Scientist: What surface does this nanobody cover on its target, the antibiotic biosynthesis monooxygenase from Parachlamydiales?

The target sequence is MFAVIYRGYVKTGCEAYYLECWTTVASYFVEECGALGSTLHKTDEGMWIAYSKWPDKATRDALWSSGKGEANAKLPLHVQEAINGLKLCLEEEKLLPEICMEVLEEIAPRRF

The starting nanobody is EVQLVESGGGLVQAGGSLRLSCVASGITISGLTMAWYRQPPGNERDWVATIGASTTFYADSVKGRFTVSRDNAKNTLYLQMNSLEPEDTATYYCWDIENDIWGQGTLVTVSS

Colleague: A mostly helical patch. Numbering each chain sequentially, the binder's CDR2 hydrogen-bonds to target Glu81 through Ala53, Ser54 and Thr55. Binder Trp47, Thr50, Phe57 and Ile97 gather around target Tyr17, while binder Thr33 reaches target Asn84 and Leu88. All structures and binding effects here are computed, and would need experiments to confirm them.

Scientist: With that as our working design, would G52D count as affinity-maturing?

Colleague: No, predicted affinity stays flat, so it is not kept. Gly52 in CDR2 only grazes target Glu81. Aspartate rests against that residue and hydrogen-bonds to target Asn84, but brings two negative charges together. Binder Ala53 and Phe57 also lose their Glu81 contacts, so gains and losses may cancel.

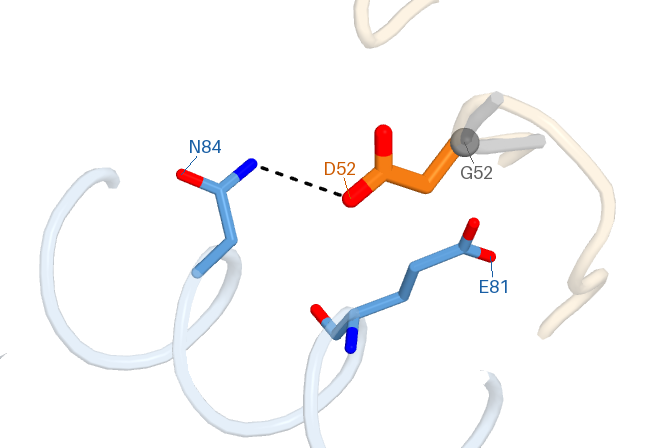
G52D beside target Glu81 and Asn84, with the old side chain gray, the new one orange and target residues blue. Throughout, dashed lines are the polar contacts of just the one model drawn; the text follows the consensus of the predictions, so the two can differ.

Scientist: Do T50Y, T55L and W95D together make a better or a worse binder?

Colleague: A worse one, by prediction. Binder Tyr50 adds target Ala16 to its Tyr17 contact, and Leu55 reaches target Ala82 but gives up a side-chain hydrogen bond to Glu81. In CDR3, Asp95 loses the tryptophan's contact with target Cys14. Binder Thr33 also shifts its contacts from target Asn84 and Leu88 to Tyr17.

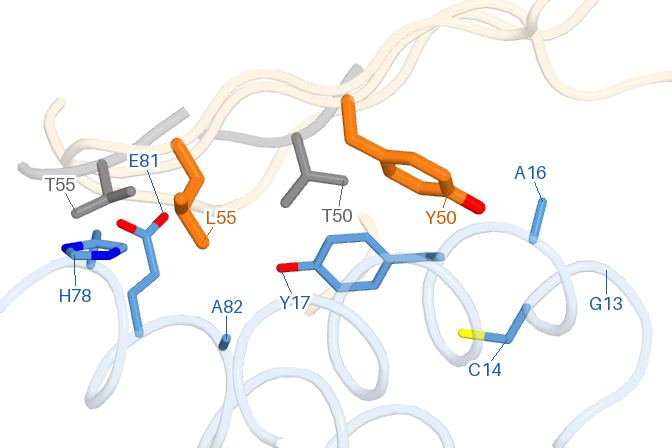
T55L and T50Y, with target residues including Ala16, Tyr17, His78 and Glu81.

Scientist: Would T55L alone compromise the binder's hold?

Colleague: Yes, the hold is expected to weaken. Leucine still lies against target His78 and Glu81, and the backbone hydrogen bond survives. It lacks threonine's hydroxyl, though, so the side-chain bond to Glu81 disappears. That loss, the extra bulk, or both could be responsible.

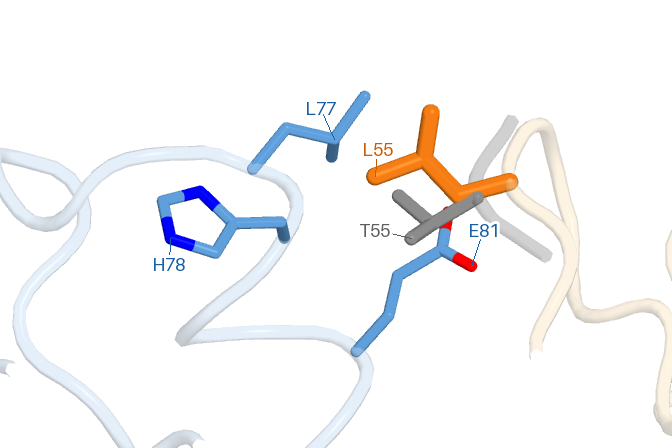
T55L beside target Leu77, His78 and Glu81.

Scientist: Does the mutant with T50P, F57I and Y58F stick better?

Colleague: No, predicted binding is far worse, and no reliable bound arrangement emerges. In the working design, Thr50 touches target Tyr17, Phe57 spans target Tyr17, Glu20, Glu81 and Ala82, and Tyr58 hardly participates. Proline may distort the backbone and isoleucine may cover less surface, but their effects cannot be separated.

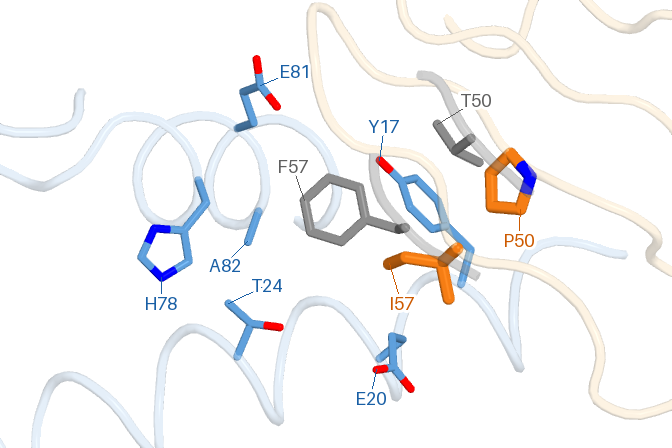
F57I and T50P, with target residues including Tyr17, Glu20, Glu81 and Ala82.

Scientist: Would T55V, Y58H and I97L mature affinity?

Colleague: No, computed affinity is about level, and the working design stands. Binder Val55 loses the hydroxyl bond to target Glu81 but gains contact with Leu77. Binder His58 makes no lasting contact, and Leu97 keeps target Tyr17 while losing Leu88. So that hydroxyl seems dispensable in this combination, perhaps because valine preserves threonine's compact, branched shape.

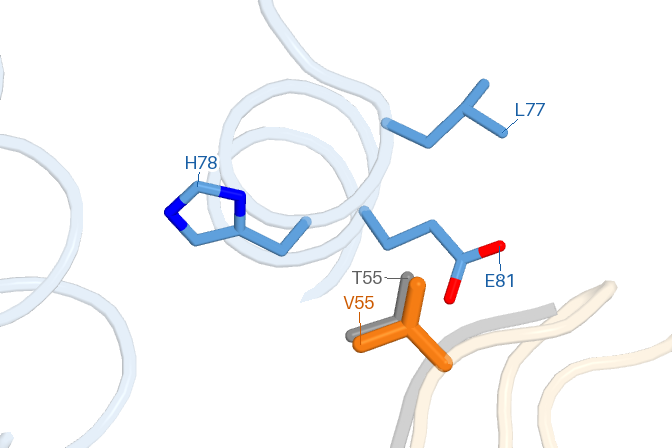
T55V beside target Leu77, His78 and Glu81.

Scientist: Is the binder better or worse with E98W?

Colleague: Much worse in the prediction. Glu98 in CDR3 lies against target Leu88, and with tryptophan the binder cannot be placed with confidence. A hydrophobic ring might seem a good partner for leucine, but it may be too large here.

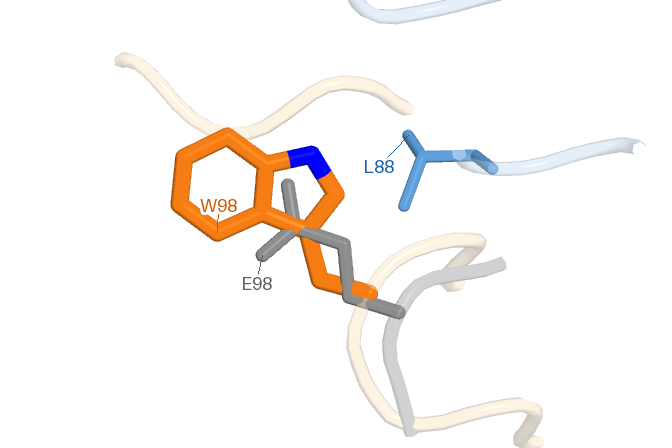
E98W beside target Leu88.

Scientist: Is T33Y likely to compromise the hold?

Colleague: Unlikely; the modelled hold tightens, and this becomes the working design. Thr33 in CDR1 already hydrogen-bonds to target Asn84 and touches Leu88. Tyrosine keeps both interactions, packs against Glu81 and Asn84, and adds a hydrogen bond to the Glu81 backbone. Its longer reach and polar tip appear to suit this partly polar stretch of helix.

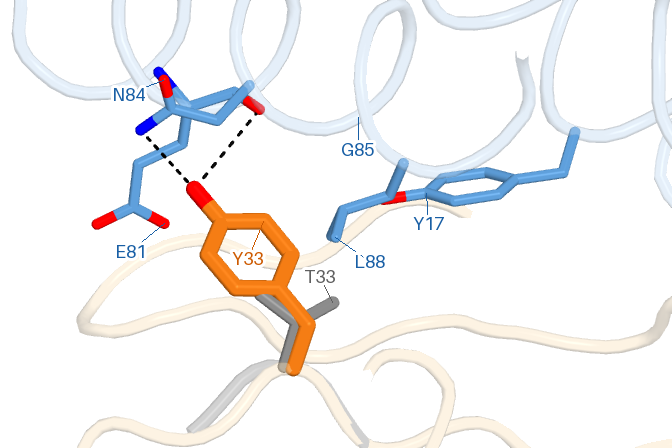
T33Y, with target residues including Glu81, Asn84 and Leu88.

Scientist: From there, do Y33V, A53E and W95S improve binding?

Colleague: No, predicted binding stays roughly where it is, so Tyr33 remains. Binder Val33 retains only target Leu88, Ser95 loses target Cys14, and framework Tyr37 lets go of target Gly13. Binder Glu53 keeps the backbone bond to target Glu81 despite their like charges. The contacts do not explain why these losses cost so little.

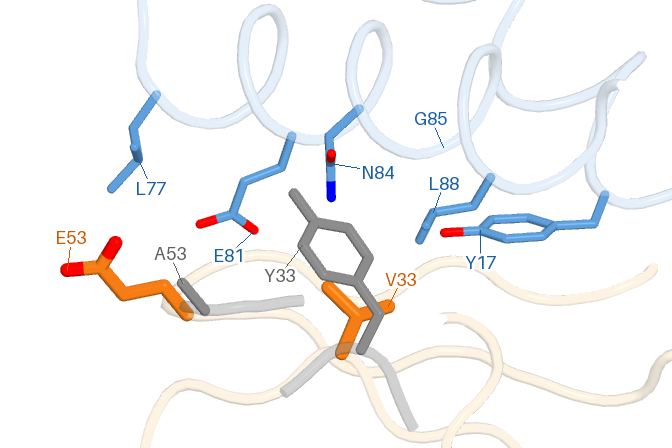
Y33V and A53E, with target residues including Leu77, Glu81, Asn84 and Leu88.

Scientist: Would you consider Y33L, T50H and T55Y affinity-maturing?

Colleague: No, they sharply erode predicted affinity and leave no trustworthy pose. The binder gives up the side chains of Tyr33 and Thr55, both hydrogen-bonded to target Glu81. Rings replacing the two small threonines might also crowd target Tyr17 and His78.

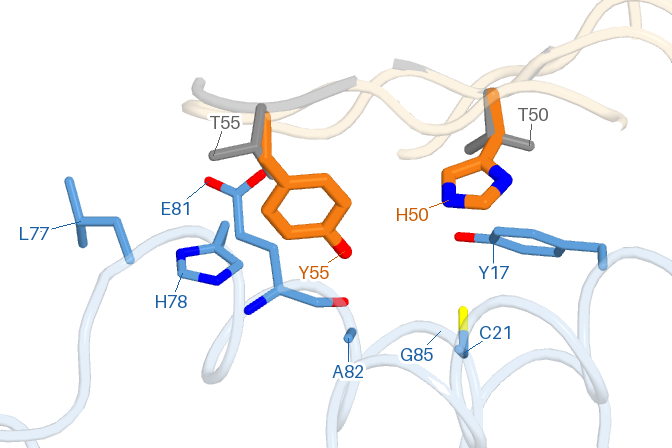
T55Y and T50H laid onto the earlier design's pose, near target Tyr17, His78 and Glu81.

Scientist: How do you assess Y33S, S54D and F57M: better or worse?

Colleague: A far worse binder is predicted, with its placement uncertain. Binder Ser54 normally hydrogen-bonds to target Glu81, where aspartate would offer a repelling charge. The mutant also removes the aromatic rings at binder positions 33 and 57, so several causes are plausible.

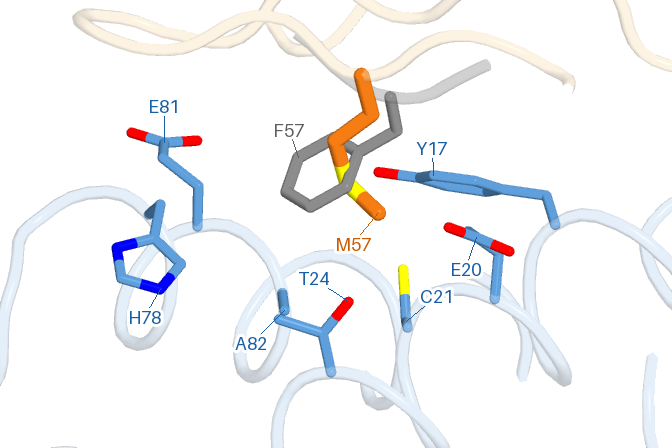
F57M, with target residues including Tyr17, Glu20, Glu81 and Ala82.

Scientist: Would Y33L, T50M and F57I loosen the hold?

Colleague: Yes, it is expected to loosen, and the pose shifts. Binder Leu33 touches target Tyr17 and Leu88 without tyrosine's hydrogen bonds, while Met50 stays on Tyr17. Binder Ile57 gains target Ala16 but loses Glu81 and Ala82, and framework Trp47 loses target Tyr17 and Glu20. Phenylalanine may be better at bridging the two helical stretches.

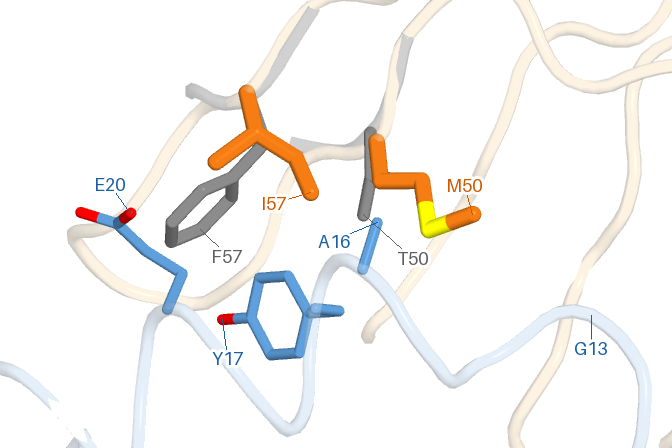
F57I and T50M, with the old binder laid onto the new pose, near target Gly13, Ala16, Tyr17 and Glu20.

Scientist: Do Y33K, T50I and A53S help it stick?

Colleague: No, computed binding falls steeply, with no dependable pose. Flexible lysine may replace the ring of binder Tyr33 poorly, and isoleucine adds bulk beside target Tyr17. Binder Ala53 bonds to target Glu81 through its backbone, which serine could also do, but no substitution can be singled out.

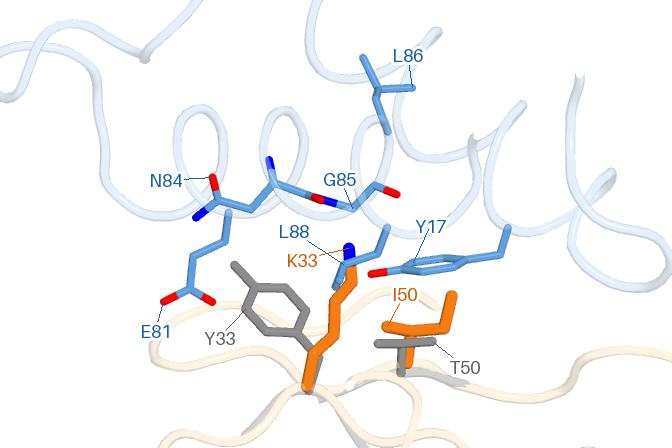
Y33K and T50I laid onto the earlier design's pose, near target Tyr17, Glu81, Asn84 and Leu88.

Scientist: Does affinity mature with Y33P, G52S and T55F?

Colleague: No, it is predicted to erode badly, and the bound arrangement is unresolved. Proline cannot reproduce binder Tyr33's hydrogen bonds, and serine adds a side chain near target Glu81. Phenylalanine may be too large where binder Thr55 fits against target Leu77, His78 and Glu81.

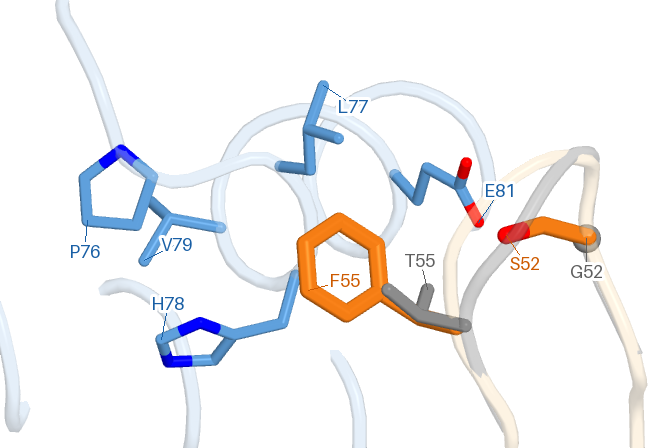
T55F and G52S laid onto the earlier design's pose, near target Leu77, His78 and Glu81.

Scientist: Would Y33L, S54T and F57L give a better or a worse binder?

Colleague: A much worse one, as modelled. Binder Thr54 preserves the bonds to target Glu81 and adds Leu77, but each new leucine touches only target Tyr17. The salt bridge from binder Lys63 to target Glu20 also goes, as does binder Thr55's packing against Glu81. Losing the rings seems the likelier cause.

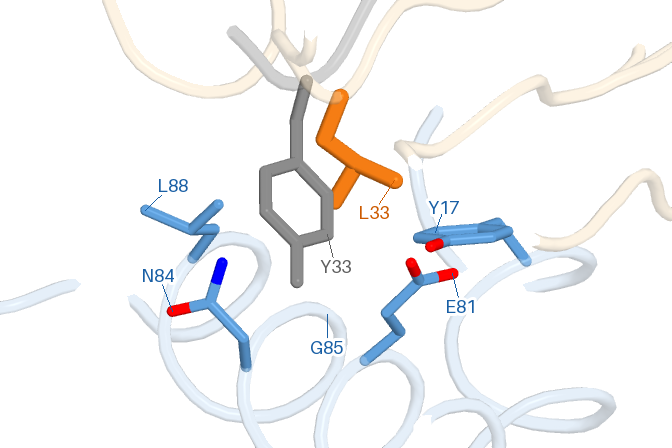
Y33L, with target residues including Tyr17, Glu81, Asn84 and Leu88.

Scientist: Would G52D alone compromise the hold of the current working design?

Colleague: Yes, severely, according to the prediction. The binder adopts a different pose, where Asp52 has no stable target contact. Alongside Thr33, this aspartate reaches target Glu81 and Asn84, the same residues that binder Tyr33 now occupies. The two side chains may compete for that space.

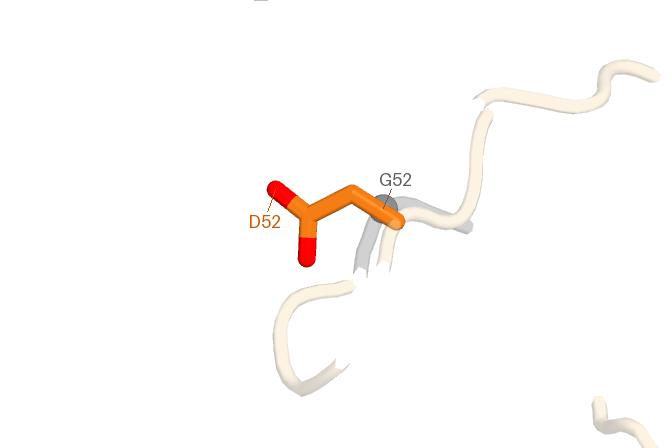
G52D, with the old binder laid onto the new pose and no target residue close enough to draw.

Scientist: Do A53E, S54H and D100E make it stick better?

Colleague: Yes, predicted binding improves, and all three enter the working design. In CDR3, Glu100 forms a salt bridge with target Lys11, perhaps out of reach for the shorter aspartate. Binder His54 trades serine's side-chain bond to target Glu81 for packing against Leu77, and Glu53 keeps its backbone bond to Glu81 despite the charge. Binder Phe57 gains target His78, while Tyr33 loses its bond to the Glu81 backbone. The credit belongs to the set.

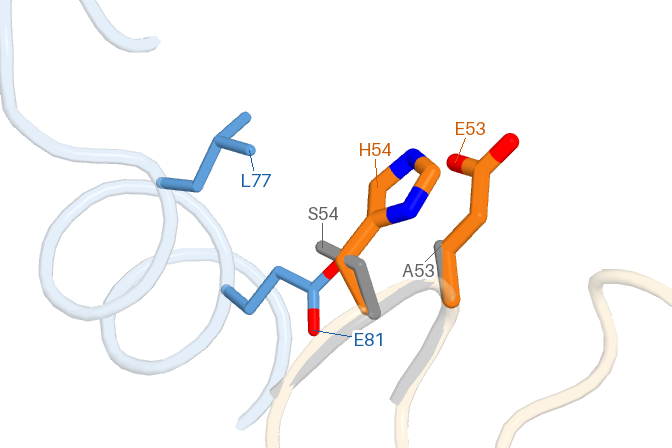
S54H and A53E beside target Leu77 and Glu81.

Scientist: Would adding Y33V, G52D and Y58F be affinity-maturing?

Colleague: Yes, computed affinity rises, and these are kept. Binder Val33 touches only target Leu88, while Asp52 takes over packing against target Glu81 and hydrogen-bonding to Asn84. That fits the idea that a smaller residue 33 leaves room for aspartate. Binder His54 gains a hydrogen bond to Glu81 as Glu53 loses its own, and binder Thr55 and Phe57 lose target Leu77 and His78, respectively. Binder Phe58, like tyrosine, only brushes target Glu20. No substitution is isolated here.

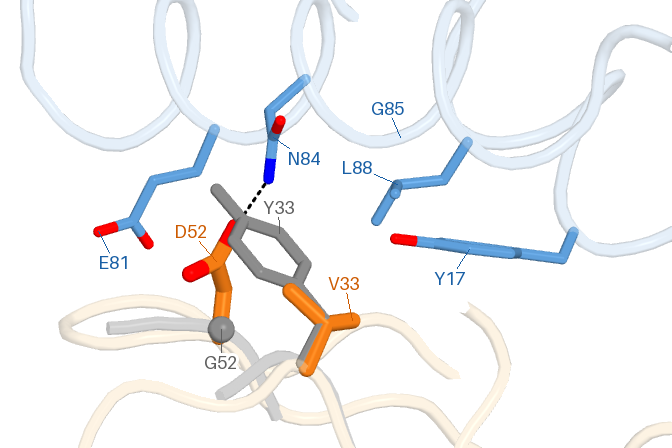
Y33V and G52D, with target residues including Glu81, Asn84 and Leu88.

Scientist: Which design comes out best overall?

Colleague: That one, predicted to bind far better than the start. It carries T33V, G52D, A53E, S54H, Y58F and D100E.

Its sequence is EVQLVESGGGLVQAGGSLRLSCVASGITISGLVMAWYRQPPGNERDWVATIDEHTTFFADSVKGRFTVSRDNAKNTLYLQMNSLEPEDTATYYCWDIENEIWGQGTLVTVSS

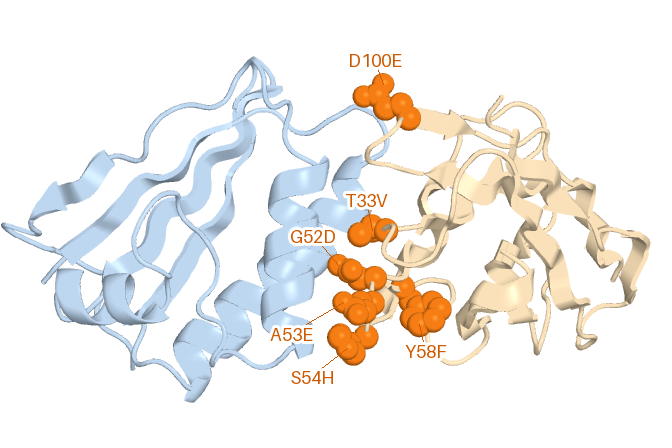
The whole final complex, with the target pale blue, the binder pale orange and side chains that differ from the start as orange spheres.

Scientist: So what does this target want from a binder?

Colleague: The predictions favor hydrogen bonds to target Glu81 from binder positions 54 and 55, with binder Trp47, Thr50, Phe57 and Ile97 packed around target Tyr17. They favor a compact, branched residue at 55, threonine at 50 and an aromatic ring at 57, although those last two are only ever replaced in combinations. Framework Tyr37 and Lys63 add polar contacts to target Gly13 and Glu20. Binder Glu100 may help, but its bridge to target Lys11 is not among the final design's contacts.

Target Asn84 and Leu88 are best served either by binder Tyr33 with Gly52 or, in the best design, by Val33 with Asp52. Acidic residues near target Glu81 can therefore be tolerated, depending on their neighbors. The predictions argue against pairing Tyr33 with Asp52, placing bulky residues at 55, or putting tryptophan at 98.